# Design review: a two-helix minibinder against a bacterial SGNH hydrolase-type esterase domain

The target is an SGNH hydrolase-type esterase domain-containing protein from bacteria; the sequence shown may be one domain of it. Many members of this enzyme family cleave ester bonds. The binder is a 63-residue minibinder.

Target sequence: MKVICFGDSNTFGYDPRSWFGGRYTPDSRWVDILAAETGWTVYNMGENGREIPHETPDFPADTDLLILMLGTNDLLQGRSPKEASEKLMRFLSGLTLDPKQVLLIAPPSLALGEWVSSQQLIDNSKVFAQYCHDLAQQFGMSFADAGKWNIPLAYDGVHFTEQGHKIFASNLLGVLK

Starting binder sequence: MLTLKQIIRIIMQSFMQKLFRKLFYPDGMPNPAPEEYQKKMDAYEELQKELDKIAVKYFGPLP

Backbone model:
């Protein structure tokens, strides 16, 4: 089974203690934990700082599952939840895969921290999760709300801790099985 | 107020993000070829690890 995880720093596995934007070890990255637990061929296509791309990549037709988790950086850059959802809708409309092969994950809510200084950002992240749910229904995609998984975040209020990645993987495995 | 460490980190990570874009966006879009992507990622990560070791040696660990 061939799986692509397309996302941002929390898909990449970014370690907020790194000097050069490096990532946690494989046993503390949810994508690698997923691969180890399933035996699937899982490709990590996360990128530090990724906002929802304007143009949709043409993912290979032999992709069995595309896992998408995007939008956090759009909100951090000042997009409203509605604006971020419009970007996401355009991205989803450009996909060539069968919607049944897509899992859309709403990112976990932001928390107060070094990168998150306002309650408005936190509230926006919760509203954006609802838009993700609505879009998944609109497109006929599978959906998971990572905001319900109580993911521990680093002191920046954005990035998963090592334990956060493990909890994310555990919940995701439950959704996929 | 940003500390000297925070300023240096921002510069280092900005450089790494630009490099990522050059390696993984050859035509201005994310390259969707997973095996080629994975080979590039392995090389990129090795570079990040070696640079991080050097930074820790000279500037100390980040909290």
């Amino acid at each position: 089974m061939k799986v692509i995880c397309f996302g941002d720093s929390n898909t990449f596995g970014y370690d907020p203690r790194s000097w050069f934007g490096g990532r946690y070890t494989p046993d503390s990255r949810w994508v690698d934990i997923l691969a180890a637990e399933t035996g699937w061929t899982v490709y990590n296509m996360g990128e530090n700082g990724r906002e929802i791309p304007h143009e949709t990549p043409d993912f290979p037709a032999d992709t069995d599952l595309l896992i998408l988790m995007l939008g956090t950086n759009d909100l951090l850059q000042g997009r409203s939840p509605k604006e971020a959802s419009e970007k996401l809708m355009r991205f989803l409309s450009g996909l060539t895969l069968d919607p049944k092969q897509v899992l859309l994950i709403a990112p976990p809510s932001l928390a107060l921290g070094e990168w998150v200084s306002s309650q408005q950002l936190i509230d926006n992240s919760k509203v954006f999760a609802q838009y993700c749910h609505d879009l998944a229904q609109q497109f006929g995609m599978s959906f998971a709300d990572a905001g319900k998984w109580n993911i521990p975040l680093a002191y920046d209020g954005v990035h998963f801790t090592e334990q956060g990645h493990k909890i994310f993987a555990s919940n995701l495995l439950g959704v996929l099985k | 107020m940003l500390t000297l460490k925070q300023i240096i980190r921002i510069i280092m990570q900005s450089f790494m993000q630009k490099l990522f874009r050059k390696l993984f966006y050859p035509d201005g879009m994310p390259n969707p070829a997973p095996e080629e992507y994975q080979k590039k990622m392995d090389a990129y990560e090795e570079l990040q690890k070696e640079l991080d070791k050097i930074a820790v040696k000279y500037f100390g660990p980040l909290p």

The site centers on a target loop running from Tyr14 to Gly22, where Trp19 and Phe20 offer large aromatic surfaces. Beside it lie a charged and polar patch around Glu47 and Arg50, a loop from Pro53 to Pro60, and strand residues including Phe6, Tyr43 and Met45. The binder places two helices here. Helix 1 meets Trp19 and Phe20 through residues such as Ile8, Met12 and Gln13. Helix 2 returns along the same loop with Gln48, Leu51, Asp52 and Ala55, while the loop between the helices covers the Pro53 to Pro60 side.

Every structure and every outcome below comes from computation, not from experiment, so statements about binding are predictions.

Each trial changes the best design so far, called the parent sequence. An unfavorable or neutral result leaves the parent as it was.

## 1. Trial 1: Q48N and G60S

This trial pairs Q48N on binder helix 2 with G60S in the loop near the C-terminus. Together they are computed to be strongly unfavorable, and the parent sequence stands.

In the parent, the Gln48 side chain hydrogen-bonds to the backbone of target Phe20 and Gly21. Asn48 bonds to the backbone of Gly22 instead and touches Phe20 and Gly22. Residue 60 keeps its own backbone hydrogen bond to Trp19 as serine. The shorter amide at position 48 may be a poorer match for this stretch of loop, though the pair cannot be separated.

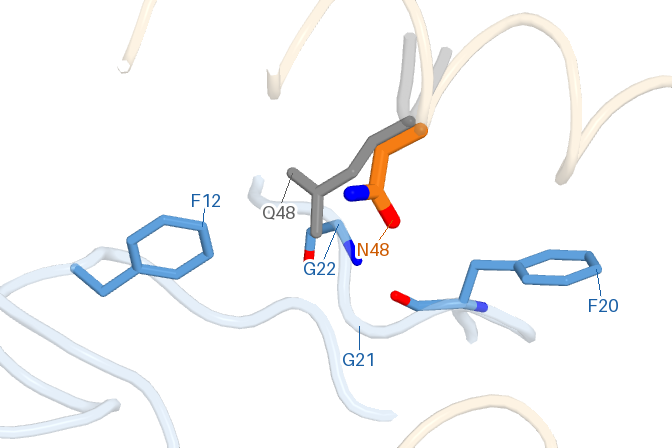
Close-up of Q48N near target Phe12, Phe20, Gly21 and Gly22, with the old side chain in gray, the new one in orange and target residues in blue. Only one of the repeated predictions is pictured each time, with dashes for its possible hydrogen bonds; some don't hold up in repeat predictions, and the text doesn't count them.

## 2. Trial 2: K5E and Y25R

Here K5E, early in helix 1, is combined with Y25R in the loop between the helices. The pair is expected to hurt binding badly, so neither substitution is kept.

Parent Tyr25 hydrogen-bonds to target Glu47 and Arg50 and rests against Glu47. Arg25 forms a salt bridge with Glu47 but brings its positive charge close to Arg50. That repulsion is a likely part of the cost. At position 5, glutamate still contacts Trp19, so the contacts there say little about its share.

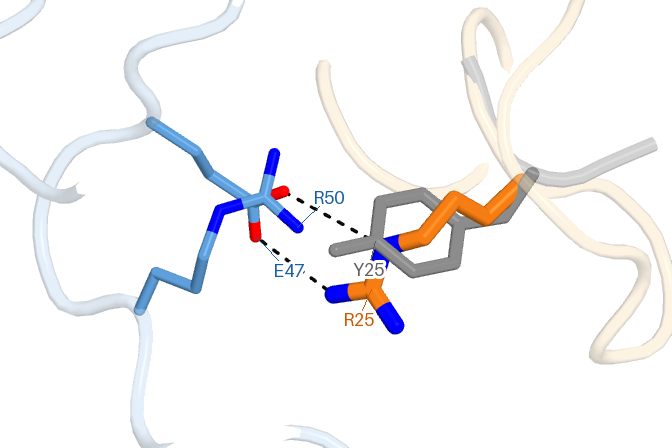
Close-up of Y25R with target Glu47 and Arg50.

## 3. Trial 3: L51N and L62E

L51N sits on helix 2 and L62E in the C-terminal loop. A large loss is predicted for the combination, and the parent sequence does not change.

Leu51 lies against target Phe20, and Asn51 still touches it, now with a polar group. Leu62 contacts Arg17 and Trp19; Glu62 keeps only Arg17. Both positions trade a nonpolar side chain for a polar or charged one beside an aromatic residue, which probably weakens the hydrophobic contact. How much each contributes is unknown.

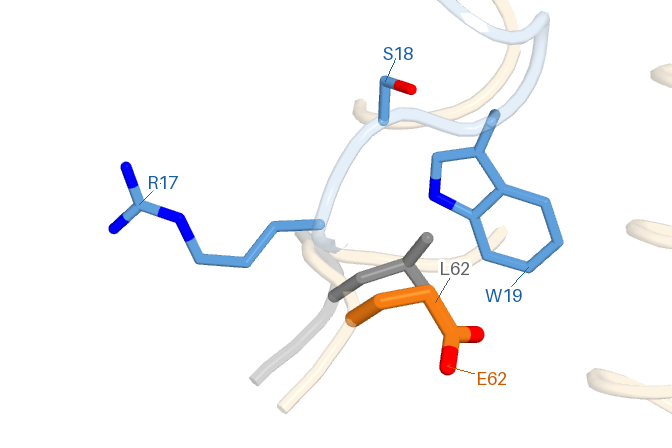
Close-up of L62E with target Arg17, Ser18 and Trp19.

## 4. Trial 4: Y25F and L51I

Y25F removes the hydroxyl from the interhelical loop's tyrosine, while L51I changes the shape of a nonpolar residue on helix 2. The result is computed to be strongly unfavorable; Tyr25 and Leu51 remain in the parent.

Tyr25 had hydrogen bonds to Glu47 and Arg50. Phe25 cannot make them and has no lasting contact with the target. Ile51 still meets Phe20. The missing hydroxyl offers a reasonable explanation at position 25, but the isoleucine may also contribute.

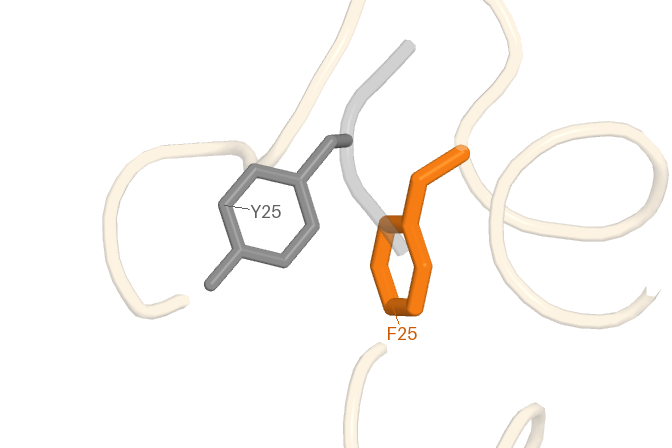
Close-up of Y25F, with the old binder laid onto the new pose and no target residue close enough to be drawn.

## 5. Trial 5: M12F and M29I

M12F lies in the middle of helix 1, and M29I in the loop between helices. This pair is expected to help, and both Phe12 and Ile29 enter the parent sequence.

Met12 already touches target Trp19 and Phe20, and Phe12 keeps both partners. An aromatic ring is well suited to lie among other aromatics, which may account for part of the gain. Ile29 retains the methionine's contact with Glu55. Because the contact partners are the same before and after, they do not show which substitution matters more.

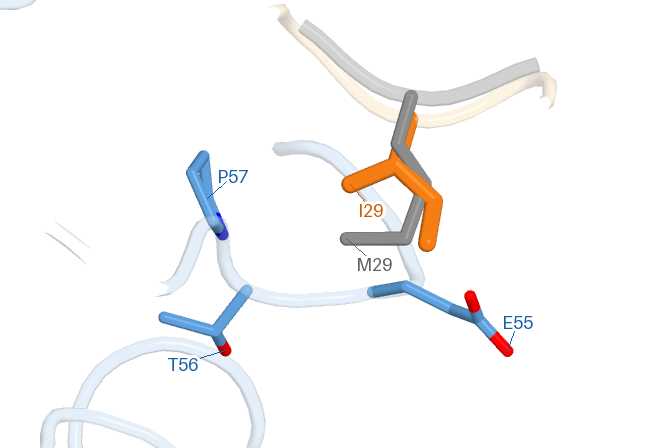
Close-up of M29I with target Glu55, Thr56 and Pro57.

## 6. Trial 6: R9N and L51S

R9N on helix 1 is tested with L51S on helix 2. Binding is predicted to suffer heavily, and the parent sequence is retained.

The Arg9 side chain hydrogen-bonds to the backbone of target Pro16 and lies against Trp19. Asn9 keeps the Trp19 contact but loses the hydrogen bond, plausibly because it is much shorter. Ser51 still touches Phe20, with less nonpolar surface than leucine. Binder prolines 30, 32 and 34 also lose some contacts with the Pro53 to Pro60 loop, so the damage is not confined to the two edited sites.

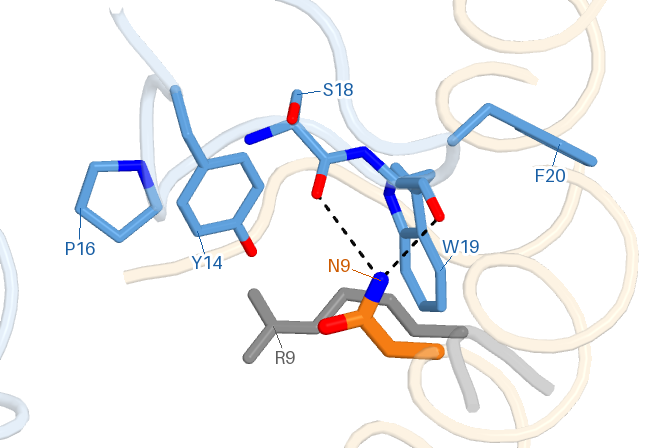
Close-up of R9N with target Tyr14, Pro16, Ser18, Trp19 and Phe20.

## 7. Trial 7: A33E and Y37W

A33E falls in the loop just before helix 2, and Y37W near the start of that helix. The two are computed to be favorable together, so Glu33 and Trp37 join Phe12 and Ile29 in the parent sequence.

Tyr37 rests on target Met45 and hydrogen-bonds to the backbone of Gly46. Trp37 still covers Met45 but bonds to the backbone of Asn44. Tryptophan's larger aromatic surface, with hydrogen bonding preserved, is a plausible source of the gain. Ala33 has no lasting contact and Glu33 only grazes Pro60, so its contribution is unclear.

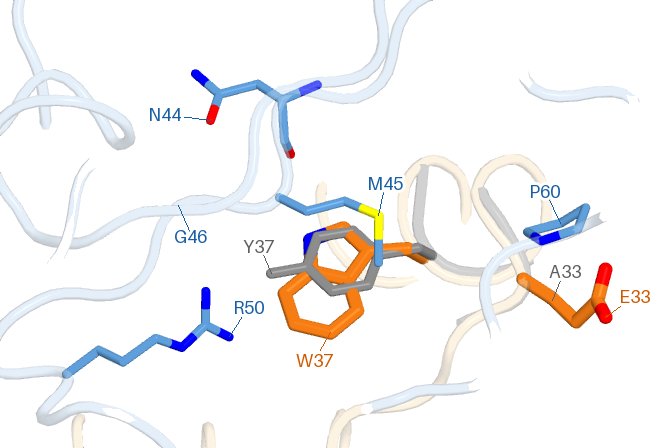
Close-up of Y37W and A33E with target Asn44, Met45, Gly46, Arg50 and Pro60.

## 8. Trial 8: P30V and A55F

P30V alters the interhelical loop, and A55F enlarges a small residue on helix 2. The combination is expected to hurt, and the parent sequence carries on without it.

Pro30 touches target Phe6, Pro53 and Pro57; Val30 loses Pro53. Phe55 contacts Trp19 and Phe20, just as Ala55 does. The added bulk at position 55 may crowd a close helix-to-loop fit, but the contacts do not prove this. Nearby, Pro34 gives up Ile4 for Met45, and Glu35 loses Tyr43.

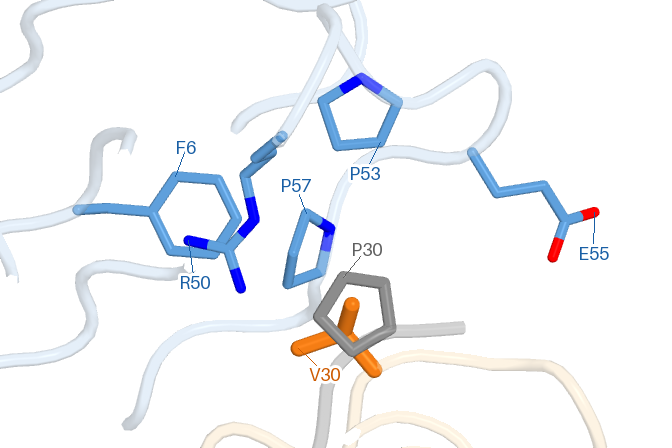
Close-up of P30V with target Phe6, Arg50, Pro53, Glu55 and Pro57.

## 9. Trial 9: E33I and D52Y

E33I replaces the recently adopted glutamate, and D52Y changes a helix 2 residue facing target Trp19. As a pair they are predicted to be unfavorable, leaving Glu33 and Asp52 in place.

Ile33 gains contacts with Tyr43, Met45 and Pro60, yet these do not rescue the design. Asp52 both touches Trp19 and hydrogen-bonds to its backbone through its side chain; Tyr52 keeps only the touch. Loss of that polar interaction is a likely contributor.

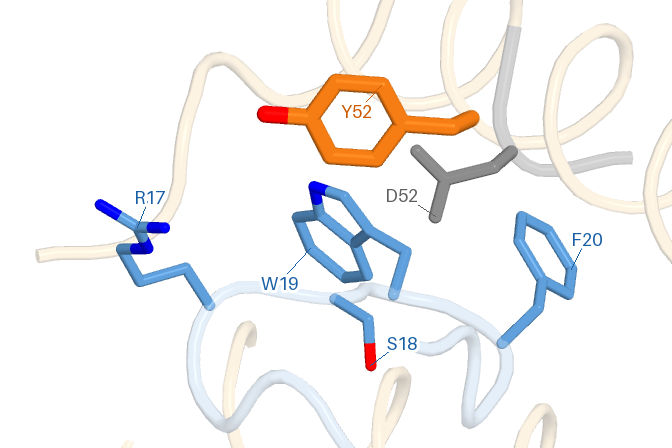
Close-up of D52Y with target Arg17, Ser18, Trp19 and Phe20.

## 10. Trial 10: F12K and L19I

F12K places a charge at the center of helix 1, and L19I makes a conservative change further along it. The outcome is computed to be unfavorable, so Phe12 stays.

Lys12 still reaches target Trp19 and Phe20, but a charged, flexible chain probably fills this aromatic setting less well than a ring. Residue 19 has no lasting target contact in either form. Its effect on the binder itself cannot be ruled out.

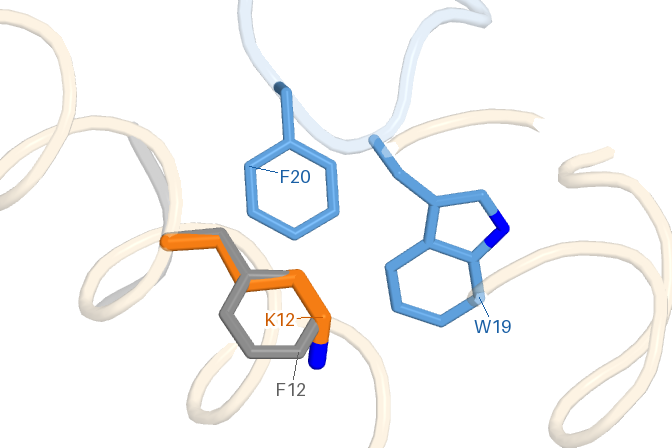
Close-up of F12K with target Trp19 and Phe20.

## 11. Trial 11: R21E and V56A

R21E reverses a charge near the end of helix 1, and V56A trims a helix 2 residue at the edge of the interface. Together they are expected to weaken binding, and the parent sequence is kept.

Arg21 forms a salt bridge with target Glu47. Glu21 has the same charge as Glu47 and makes no lasting contact, so the lost attraction readily suggests a reason. Residue 56 only brushes Trp19 in both versions. Gln13 also loses its packing against Tyr14 and Trp19.

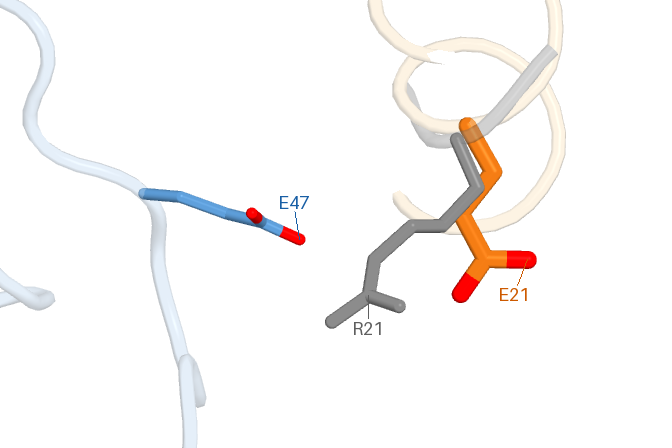
Close-up of R21E with target Glu47.

## 12. Trial 12: R9I and F20L

Both substitutions are on helix 1: R9I near its start and F20L near its end. An unfavorable effect is predicted, and neither is carried forward.

Ile9 loses Arg9's hydrogen bond to the Pro16 backbone, though it keeps Trp19 and adds Trp115. Leu20 still touches Glu47, as Phe20 does. New nonpolar contact at position 9 evidently does not make up for the whole change, and the lost polar interaction may be one cause. Tyr25 and Ile29 also lose their contacts with Glu47 and Glu55.

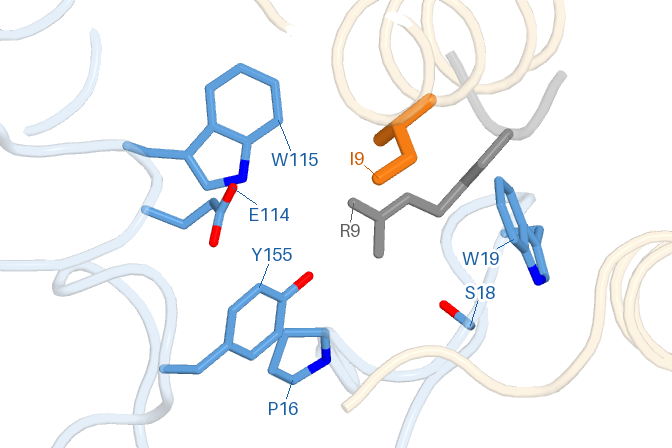
Close-up of R9I with target Pro16, Ser18, Trp19, Glu114, Trp115 and Tyr155.

## 13. Trial 13: Q13V and F59L

Q13V removes a polar side chain from helix 1, while F59L replaces an aromatic one near the end of helix 2. The predicted effect is essentially nil, and the parent sequence is unchanged.

That is surprising from the contacts alone. Gln13 hydrogen-bonds to Tyr14 and to the backbone of Ser18 and Trp19, whereas Val13 touches only Phe20. Leu59 keeps the contact with Trp19. Gln17 gains a hydrogen bond to the Asn48 backbone, but nothing here establishes that it offsets the losses.

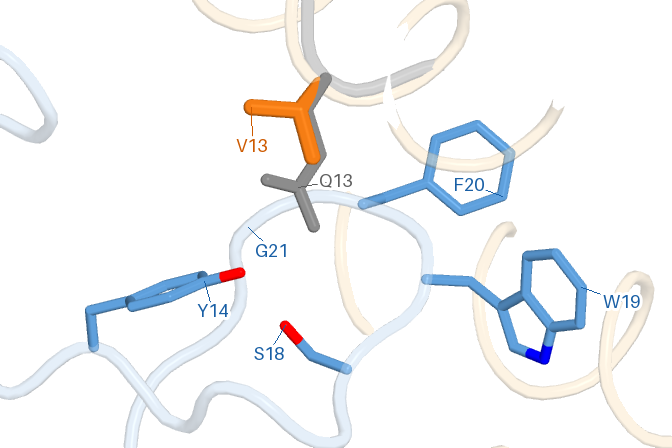
Close-up of Q13V with target Tyr14, Ser18, Trp19, Phe20 and Gly21.

## 14. Trial 14: F12N and P32K

F12N returns to the center of helix 1, and P32K alters the loop before helix 2. This pair is computed to be unfavorable, and Phe12 and Pro32 are retained.

Asn12 gains a hydrogen bond to the Trp19 backbone and still touches Phe20, but it loses the packing against Trp19. A small polar group is a poor substitute for an aromatic ring here, which may explain some of the decline. Lys32 keeps Asp58 but loses Pro57, so position 32 may share the blame.

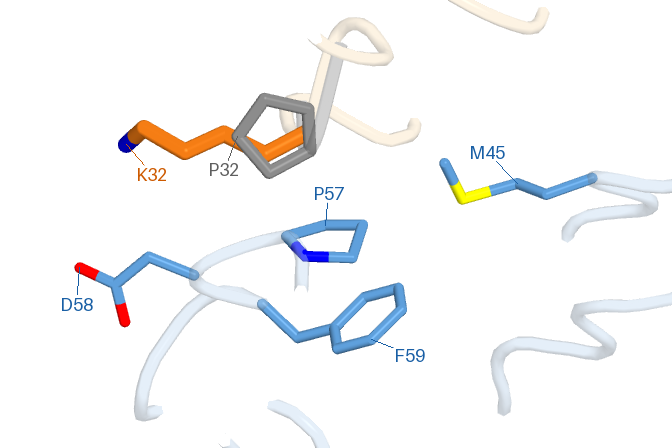
Close-up of P32K with target Met45, Pro57, Asp58 and Phe59.

## 15. Trial 15: I8V and Q38M

I8V shortens a nonpolar residue on helix 1, and Q38M puts a nonpolar chain on helix 2. No meaningful change is predicted, so the parent sequence remains.

Val8 keeps Ile8's contact with target Trp19. Met38 settles against Tyr43, which Gln38 barely reaches. The similar nonpolar character at position 8 fits the neutral result, while the added contact at 38 brings no evident benefit.

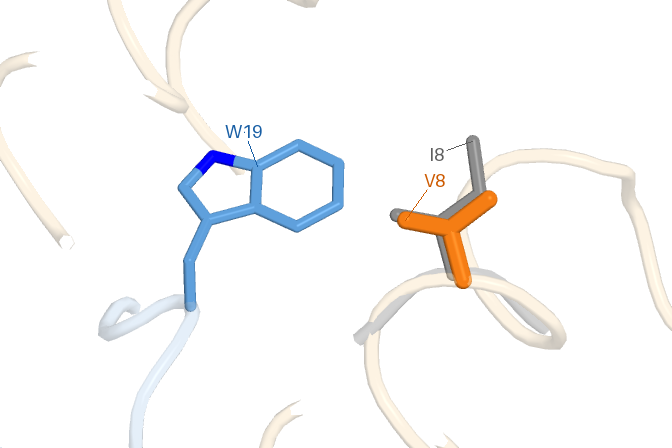
Close-up of I8V with target Trp19.

## 16. Trial 16: F12Y and Q48L

F12Y adds a hydroxyl to the helix 1 aromatic, and Q48L makes a helix 2 residue nonpolar. The combination is expected to make little difference, and it is not adopted.

Tyr12 still lies against target Trp19 and Phe20, consistent with a preference for an aromatic ring. Leu48 loses the hydrogen bonds to the Phe20 and Gly21 backbone but touches Phe20, Gly21 and Gly22. That nonpolar contact may compensate, so those hydrogen bonds do not look indispensable.

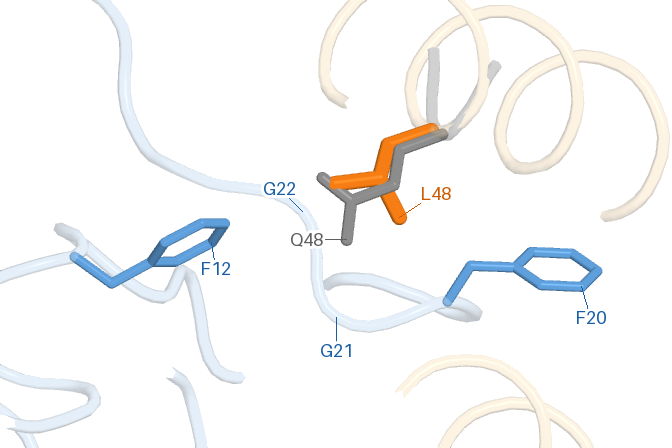
Close-up of Q48L with target Phe12, Phe20, Gly21 and Gly22.

## 17. Trial 17: L51A and A55Q

L51A and A55Q both fall on the helix 2 face that meets Trp19 and Phe20. A severe loss is predicted, and the parent sequence stands.

Ala51 still touches Phe20, and Gln55 still reaches both aromatics, so the list of partners hides the problem. Alanine offers less nonpolar surface than leucine, while glutamine is larger and more polar than alanine. Either mismatch could matter; the trial does not divide the cost between them.

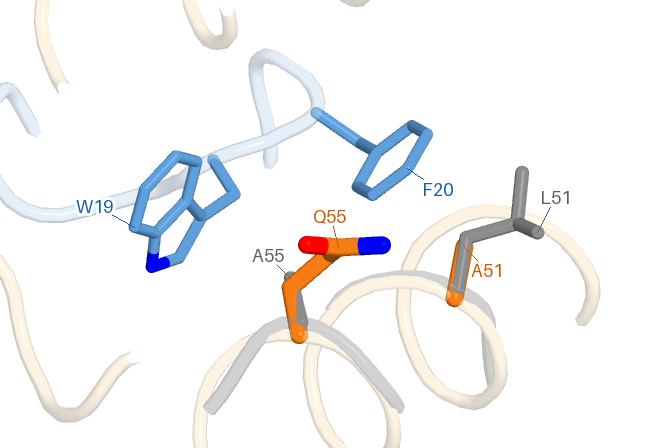
Close-up of A55Q and L51A with target Trp19 and Phe20.

## The best design and what this target wants

The best design carries M12F, M29I, A33E and Y37W, and is predicted to be better than the start.

Final binder sequence: MLTLKQIIRIIFQSFMQKLFRKLFYPDGIPNPEPEEWQKKMDAYEELQKELDKIAVKYFGPLP

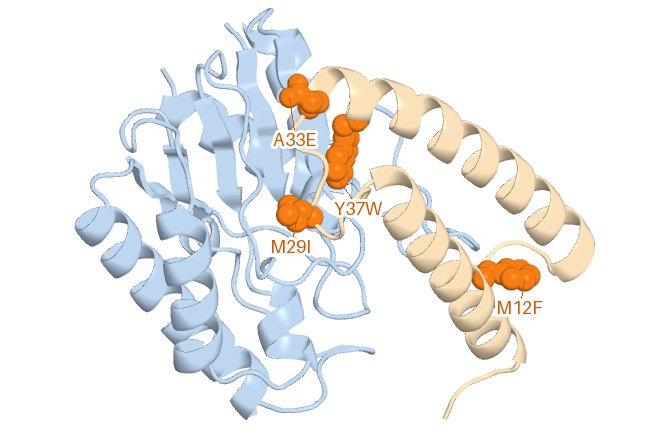
The whole final complex, with the target in pale blue, the binder in pale orange and the side chains that differ from the start as orange spheres.

The predictions favor a binder that closes both helices around target Trp19 and Phe20. Position 12 should be aromatic: phenylalanine arrives with a gain and tyrosine appears tolerated, while lysine and asparagine appear in losing pairs. Position 51 is best left as leucine, since asparagine, isoleucine, serine and alanine all accompany large losses, though never alone. Position 55 seems to want a small residue, and Asp52 is worth keeping for its hydrogen bond to the Trp19 backbone.

Around Glu47 and Arg50, Tyr25 suits both partners; avoid losing its hydroxyl or placing a positive charge near Arg50. Arg21 should stay positive opposite Glu47. Arg9 is also favored, as its asparagine and isoleucine replacements both lose the hydrogen bond to Pro16. At position 37, a broad aromatic that covers Met45 and can still hydrogen-bond is a sound choice.

Some positions leave more freedom. Valine at 8 or 13 and leucine at 48 or 59 appear in neutral pairs, although asparagine at 48 appears in a poor one. Nearly all these lessons come from paired substitutions, so single changes at positions 12, 37, 51 and 55 would make the clearest next tests. A retained contact is not enough on its own: the side chain making it must also suit its surroundings in size, charge and polarity.